# Side-chain requirements of a minibinder against a PLAT/LH2 domain protein

An exposed β-strand poses a particular chemical problem: its backbone offers hydrogen bonds to almost any partner strand, so recognition must also draw on the surrounding side chains. At this site on the PLAT/LH2 domain-containing protein of *Paenibacillus hunanensis*, those were a mixture of charged, polar and nonpolar groups. All structures and outcomes here were computed rather than measured, and reflect how a predictive model judged each mutant's interface.

Target sequence: MKTFKASILSIAATSLLFANVSFAAEEIPNVDSNTYTAPSAVLSEPLPSDSGLSAQAANYAYNFTIKTQARENAGTDSKISITFYGSNGTYLTQSFPGTFEQGDIDTMRLMLPNMGKITKITLRSDGSGYKPGWRPEYVTIDGPSGTSKFTNFTRSIGAGGADAYTTTN

Starting 78-residue minibinder: NRELLDLGDSEEGLALLRRARRLGERIRRRMLRSIRENLPRPIAEVRIELDLYKDGTFTVTVRYDFPDGSFVQKTVTQ

Predicted structure:
Amino acid sequence: MKTFKASILSIAATSLLFANVSFAAEEIPNVDSNTYTAPSAVLSEPLPSDSGLSAQAANYAYNFTIKTQARENAGTDSKISITFYGSNGTYLTQSFPGTFEQGDIDTMRLMLPNMGKITKITLRSDGSGYKPGWRPEYVTIDGPSGTSKFTNFTRSIGAGGADAYTTTN
Amino acid sequence: NRELLDLGDSEEGLALLRRARRLGERIRRRMLRSIRENLPRPIAEVRIELDLYKDGTFTVTVRYDFPDGSFVQKTVTQ
């Protein structure tokens, strides 16, 4: 049987907009628990400086996959970021480009220093947009030290404004 | 397991391809906007993959690759 895959290749933009490339430029409200009332203000104690992560070679692929539940009102128009914590004690917050519509899978690969296995994440929403509430189904993070999967999302994130949801595996 | 469609044979297959292409272009534009708003950086490549199946469904995958080997990707099945 013949199989078919159609690929349409669009060439990347020719101009580089690259003045500052940094993984540690954004401050995001820090939250400690799996249950959260989203504050509209930054927490009183900001995240500490990177624990030396930016000084290490970024040679390892970390693949982040987020599934949004296939249910009504699960998708979000808000801006999403993720804070992830490595077993070596390092952490990073990164904006997650995606559309996060109900039933969708959004994937991001980052090239990072070896953080070990990811043991904790915080999903953050800025609560913006027409439809701010978000119901993820799972997050997986594949890295050089194995796969981490987070499946215990117990509430909508960001429906009441800026919000964060922390979970471990 | 869904079987892939052989496009050489039918108007139905070509219609499915056109629908999948239209969705792919819409996703491409929306992802580009999201990248520019959330993670502005040079783009090395964009790819759109269409997998068309005999049952009339399809999967669209849009992926933006960056020069450092990172990427963002969205997968939609209809």

In the starting complex, the binder's first strand paired with the target at A6, and its third strand ran along target I105 to R109. Its helix passed over the target loop carrying G98 and T99.

## 1. A to Y at position 44

Binder A44, in the first strand, had no stable contact with the target. The swap to tyrosine was predicted to be tolerated, and the starting design was retained. The ring found no lasting partner, while the binder shifted and its L50 lost a backbone hydrogen bond to target A6, apparently at little cost.

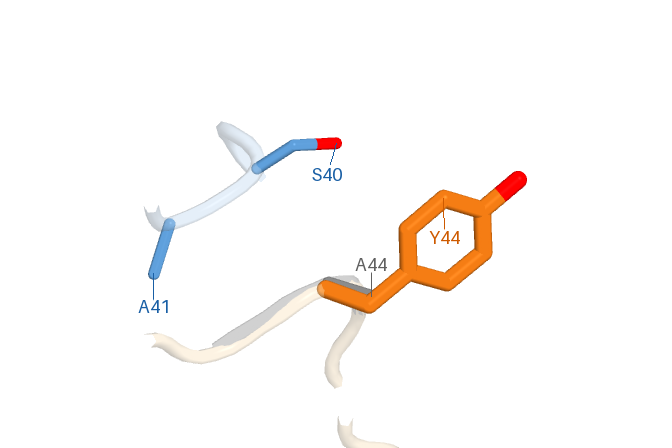
A to Y at position 44, with the old side chain (gray) overlaid on the pose of the new (orange), and target S40 and A41 in blue. Dashes in these pictures mark polar contacts in a single prediction; only those that persist from model to model count as bonds in the text.

## 2. F to W at position 71

In the third strand, binder F71 lay against target T107 and R109 and shared a backbone hydrogen bond with the latter. The tryptophan mutant was a far poorer predicted binder than the starting design. It could not be placed reliably, so poor accommodation of the larger ring remained a conjecture.

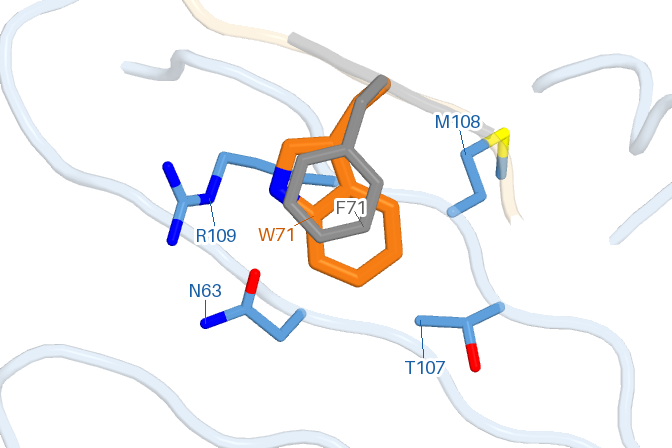
F to W at position 71, laid onto the earlier pose, with target N63, T107, M108 and R109.

## 3. L to M at position 39

Binder L39, in the loop after the helix, rested on target P97. Methionine outperformed leucine in silico, and this mutant became the best design so far. M39 still touched the proline, although the pose moved and packing was lost between binder E3 and target M1, and between binder L50 and target A6. A flexible, unbranched chain may have fitted the proline ring more comfortably.

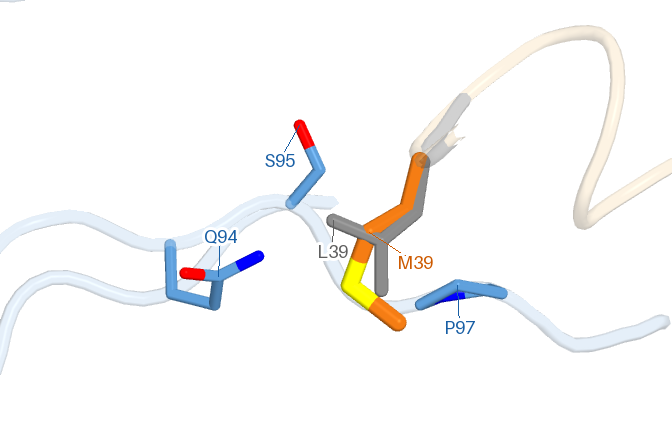
L to M at position 39, overlaid in the new pose, with target Q94, S95 and P97.

## 4. G to A at position 24

The binder's helical G24 had no regular partner on the target. With alanine, the design was about as likely to bind, by the model, and the swap was not kept. The pose shifted, but the methyl group gained no contact, and alanine's usual preference for helices brought no evident benefit.

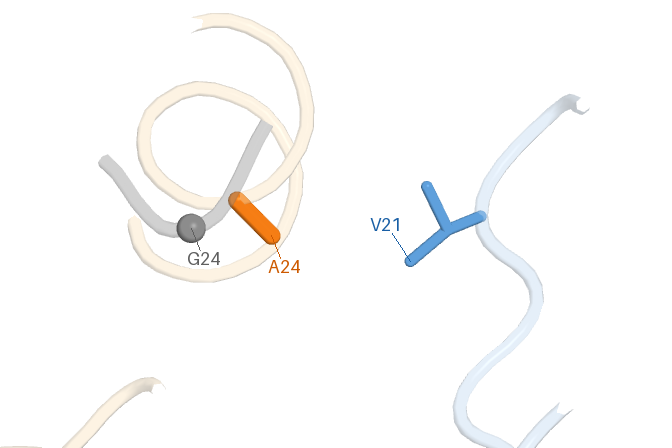
G to A at position 24, with target V21.

## 5. Q to L at position 73

Binder Q73, in the third strand, paired through its backbone with target T107. Leucine was predicted to be damaging. It preserved that bond and added packing against the threonine, but in the altered pose binder F71 lost its own contact with that residue. One contact seemingly came at the expense of another.

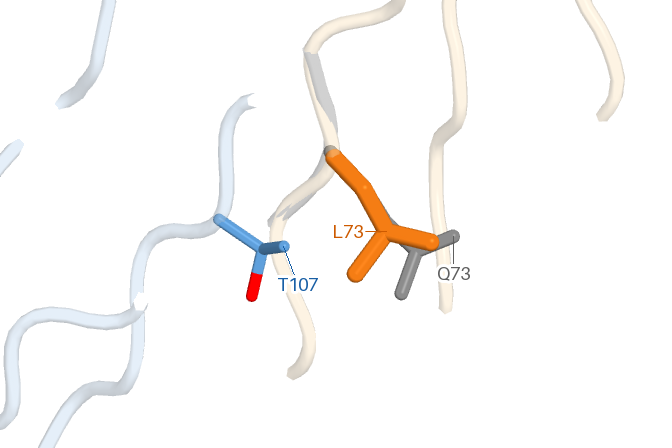
Q to L at position 73, overlaid in the new pose, with target T107.

## 6. I to V at position 43

Binder I43 occupied a loop and made no persistent target contact. Shortening it to valine left predicted binding essentially unchanged, so isoleucine stayed. In a shifted pose, valine only grazed target A13 and T14, probably too lightly to matter.

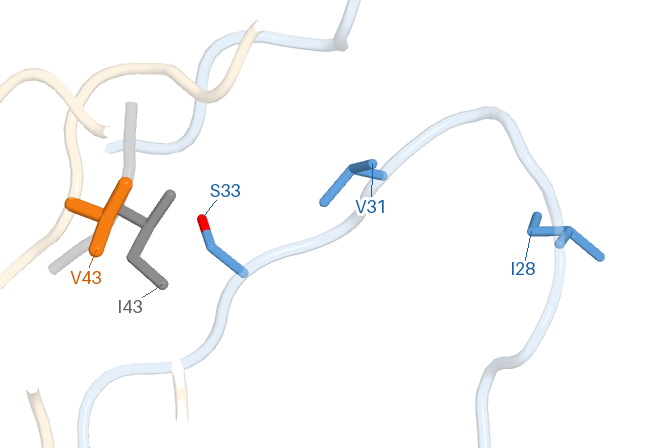
I to V at position 43, with target I28, V31 and S33.

## 7. Q to Y at position 73

Tyrosine replaced binder Q73, the backbone partner of target T107. This mutant was far less likely to bind, by the model, than the best design so far, and no dependable arrangement of the complex emerged. Together with the leucine result, this suggested that a slender polar side chain suited the position better than a branched or aromatic one.

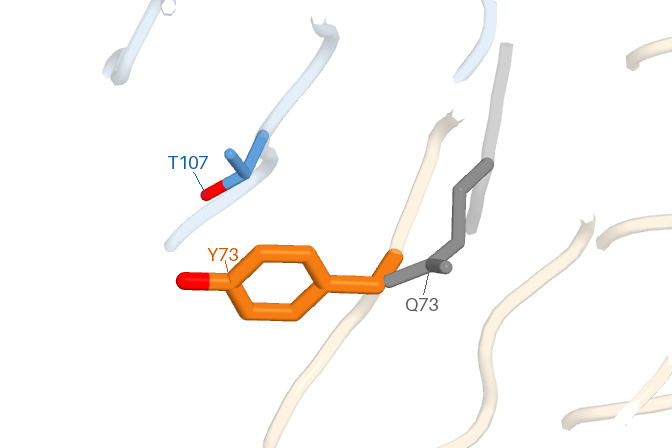
Q to Y at position 73, with target T107.

## 8. F to W at position 71, alongside M39

Binder F71, which contacted target T107 and R109, was again exchanged for tryptophan, now in the design carrying M39. The mutant underperformed in silico. W71 retained both contacts and the backbone bond and also reached target M108, but the pose moved. Accommodating the indole may have disturbed the overall fit, although the contacts themselves revealed no defect.

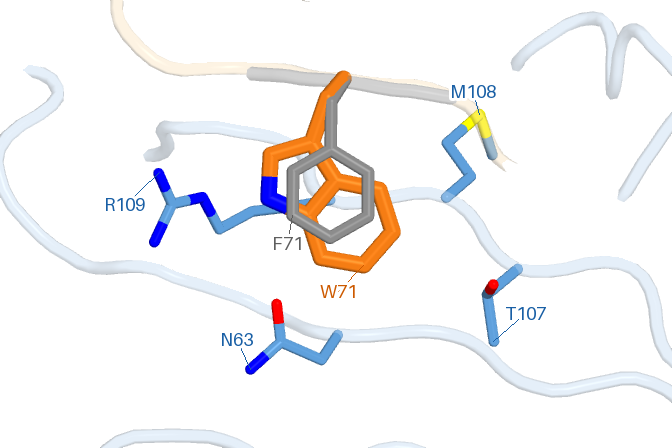
F to W at position 71, overlaid in the new pose, with target N63, T107, M108 and R109.

## 9. L to I at position 4

Near the binder's N-terminus, the loop residue L4 only brushed target T3. Isoleucine was predicted to be tolerated but was not adopted. As the pose shifted, it made an equally faint contact with target T14, suggesting that this end of the binder was loosely held.

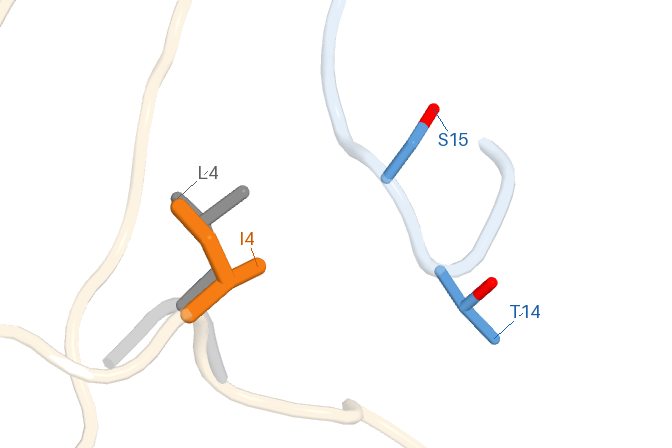
L to I at position 4, overlaid in the new pose, with target T14 and S15.

## 10. L to E at position 4

A negative charge replaced binder L4, which had been in marginal contact with target T3. The result was neither a better nor a poorer predicted binder, and leucine remained. Glutamate had no consistent partner, while the repositioned binder's R30 gained packing against target E101. The hydrophobicity of position 4 thus appeared dispensable.

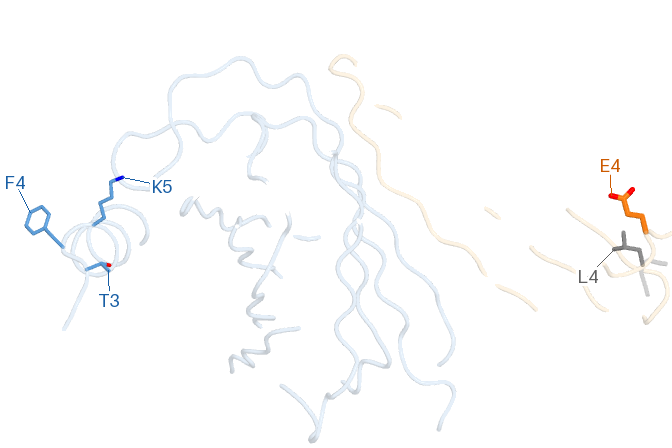
L to E at position 4, with target T3, F4 and K5.

## 11. G to V at position 69

Binder G69, in the third strand, used its backbone to hydrogen-bond to target R109. Valine made the design less likely to bind, by the model. The bond survived a change of pose, and the new side chain met target M111. These contacts did not explain the decline; glycine may have allowed a backbone shape that β-branched valine resists.

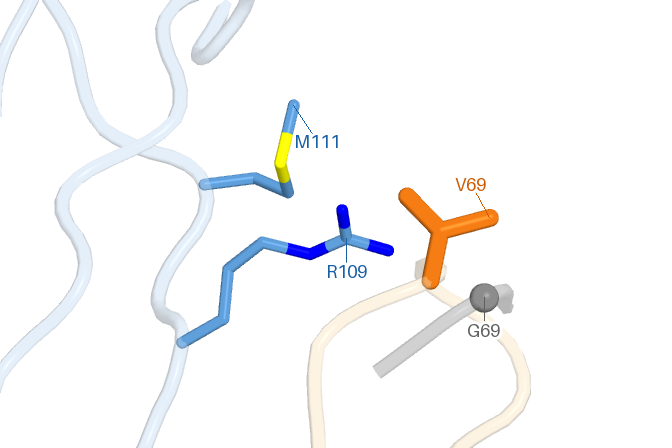
G to V at position 69, with target R109 and M111.

## 12. V to T at position 72

From the third strand, binder V72 pressed against target P97 and M108. The swap to threonine was predicted to be severely damaging, and the binder's placement became uncertain. Because the two side chains have nearly the same shape, the likely cause was polarity: a hydroxyl group is costly to bury against proline and methionine.

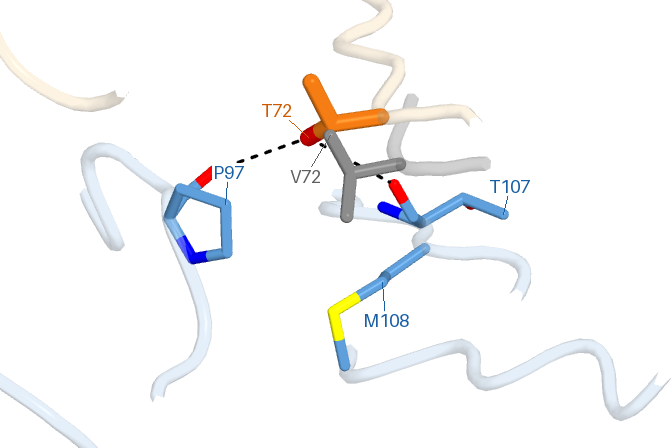
V to T at position 72, with target P97, T107 and M108.

## 13. S to A at position 34

Binder S34, on the helix, formed a hydrogen bond with the backbone of target G98. Alanine gave a poorer predicted binder. It lay against target P97 in a shifted pose, but this nonpolar contact presumably could not repay the loss of the hydroxyl's bond.

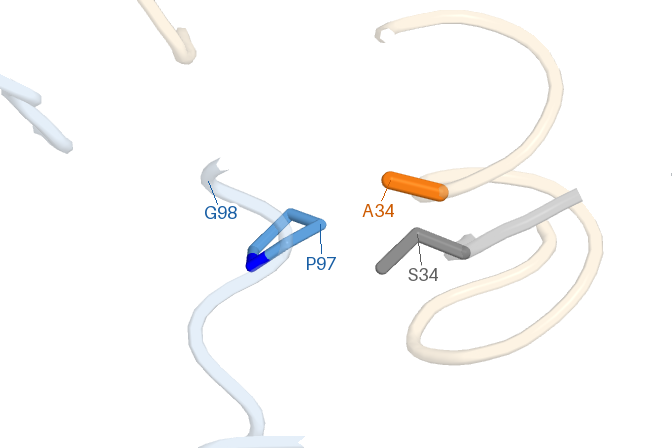
S to A at position 34, with target P97 and G98.

## 14. L to M at position 4

Methionine took the place of binder L4, which had skimmed target T3. In silico, the mutant performed on a par with the best design so far and was not carried forward. The pose changed and the methionine settled against target F4, yet position 4 again seemed to contribute little.

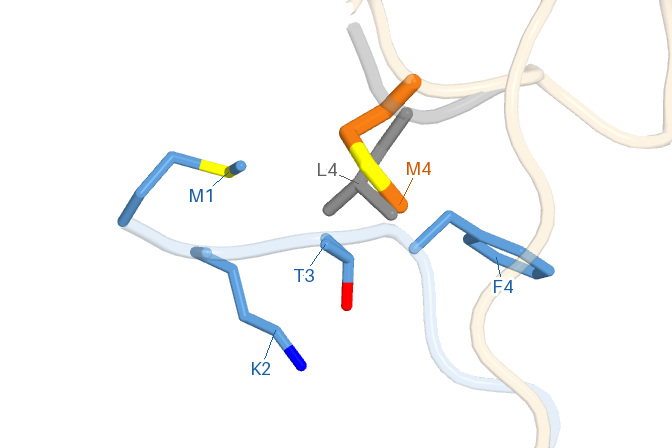
L to M at position 4, overlaid in the new pose, with target M1, K2, T3 and F4.

## 15. F to R at position 71

Binder F71, whose ring spanned target T107 and R109, was changed to arginine. The swap was predicted to be damaging. Backbone pairing and packing with target R109 persisted, and the displaced binder's S70 met target L110, but position 71 no longer touched target T107. That loss and the repulsion between neighbouring arginines were plausible causes.

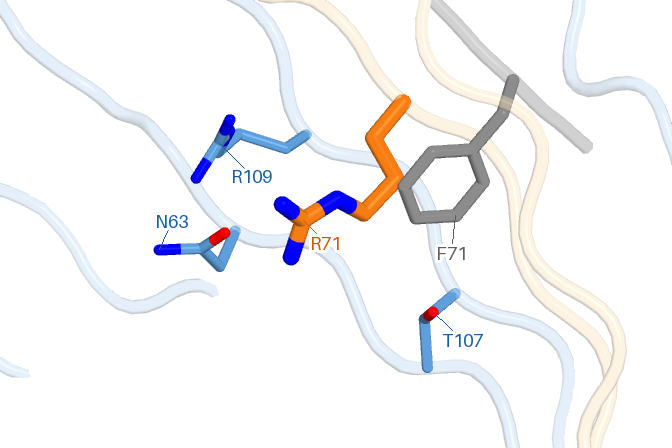
F to R at position 71, with target N63, T107 and R109.

## 16. R to L at position 29

On the helix, binder R29 made only glancing contact with target E27. Leucine was predicted to be tolerated, leaving the best design so far unchanged. It had no lasting contact in the adjusted pose, which implied that the original charge pair had mattered little.

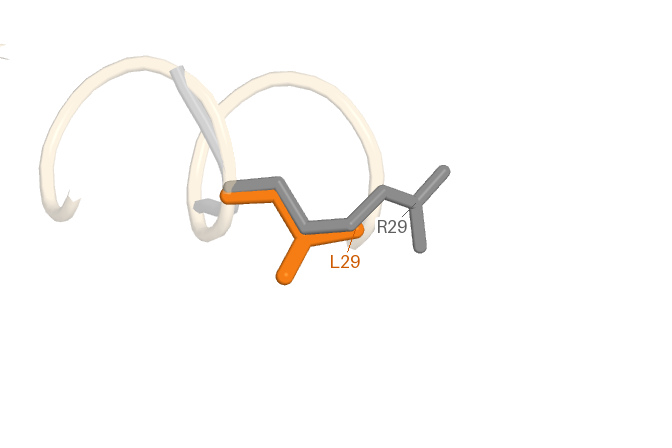
R to L at position 29, overlaid in the new pose, with no target residue near enough to draw.

## 17. Y to D at position 64

Binder Y64, in the second strand, had no sustained contact with the target. The aspartate mutant underperformed by a wide margin in silico. The pose moved, but aspartate also lacked a target partner, so the contacts offered no explanation. Tyrosine may have supported the binder's own fold, a role ill suited to a small, charged residue that disfavours strands.

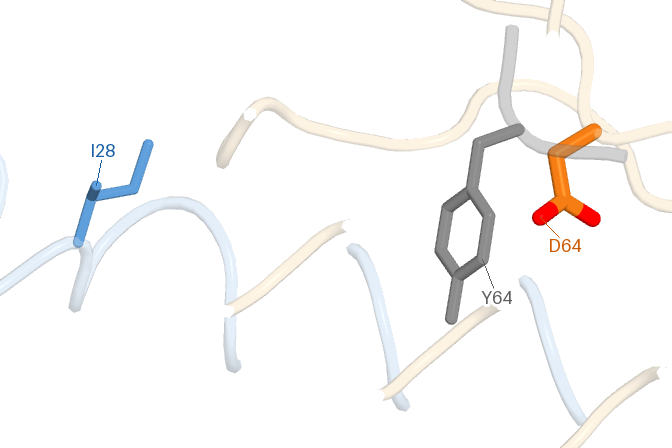
Y to D at position 64, with target I28.

## 18. N to L at position 38

At the end of the helix, binder N38 touched target K79 and made a backbone hydrogen bond to target S95. Leucine was predicted to be advantageous and was kept. In the new pose that bond was absent, but L38 contacted both K79 and P97 of the target, and binder E49 gained packing against target K5. Leucine probably extended the nonpolar cover over the proline while suiting the lysine's hydrocarbon stem.

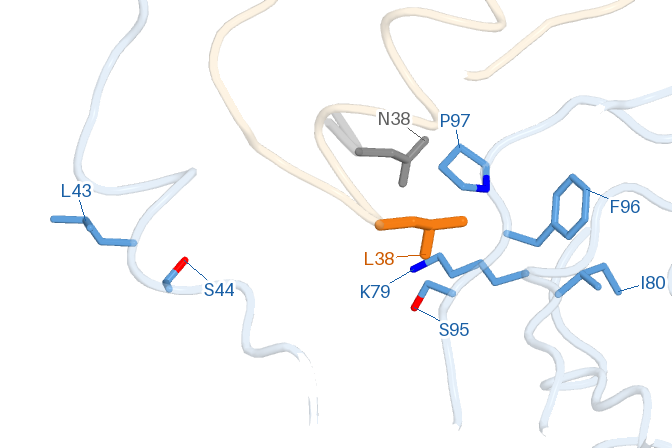
N to L at position 38, with target residues including K79, S95, F96 and P97.

## The resulting design

The best design overall carried two swaps, L to M at position 39 and N to L at position 38. It was a far better predicted binder than the starting design, and its interface was modelled with confidence.

Final sequence: NRELLDLGDSEEGLALLRRARRLGERIRRRMLRSIRELMPRPIAEVRIELDLYKDGTFTVTVRYDFPDGSFVQKTVTQ

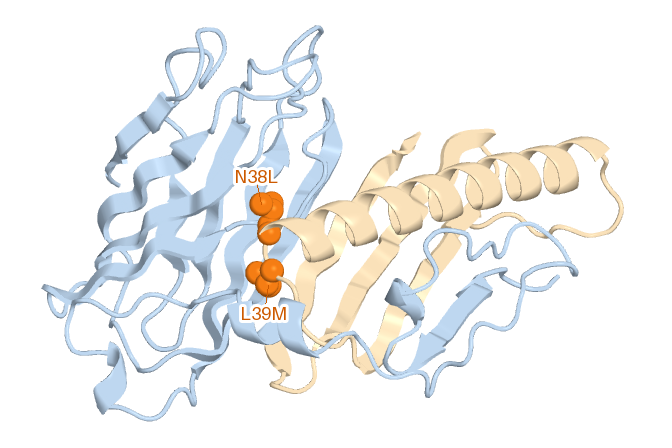
The final complex, with the target in pale blue, the binder in pale orange and the changed side chains as orange spheres.

## What the target asked of a binder

The predictions favoured nonpolar cover around target P97, supplied by binder I35, L38, M39 and V72, with the hydroxyl of binder S34 bonded to the adjacent target G98. Backbone pairing joined binder F71, Q73 and T75 to target R109, T107 and I105, and binder I48 and L50 to target I8 and A6. Salt bridges, whose importance went untested, linked binder R30 to target E101, binder E49 to target K5, and binder K74 to target D104 and D106.

Binder positions 4, 24, 29, 43 and 44 were indifferent to the swaps tried, whereas the third strand was demanding, and extra contacts there did not improve predicted binding. The model favoured glycine at 69, phenylalanine at 71, valine at 72 and glutamine at 73, together with tyrosine at 64 in the neighbouring strand. It disfavoured removing the hydroxyl at 34, aspartate at 64, branching at 69, a larger ring or positive charge at 71, polarity at 72, and bulky hydrophobic groups at 73.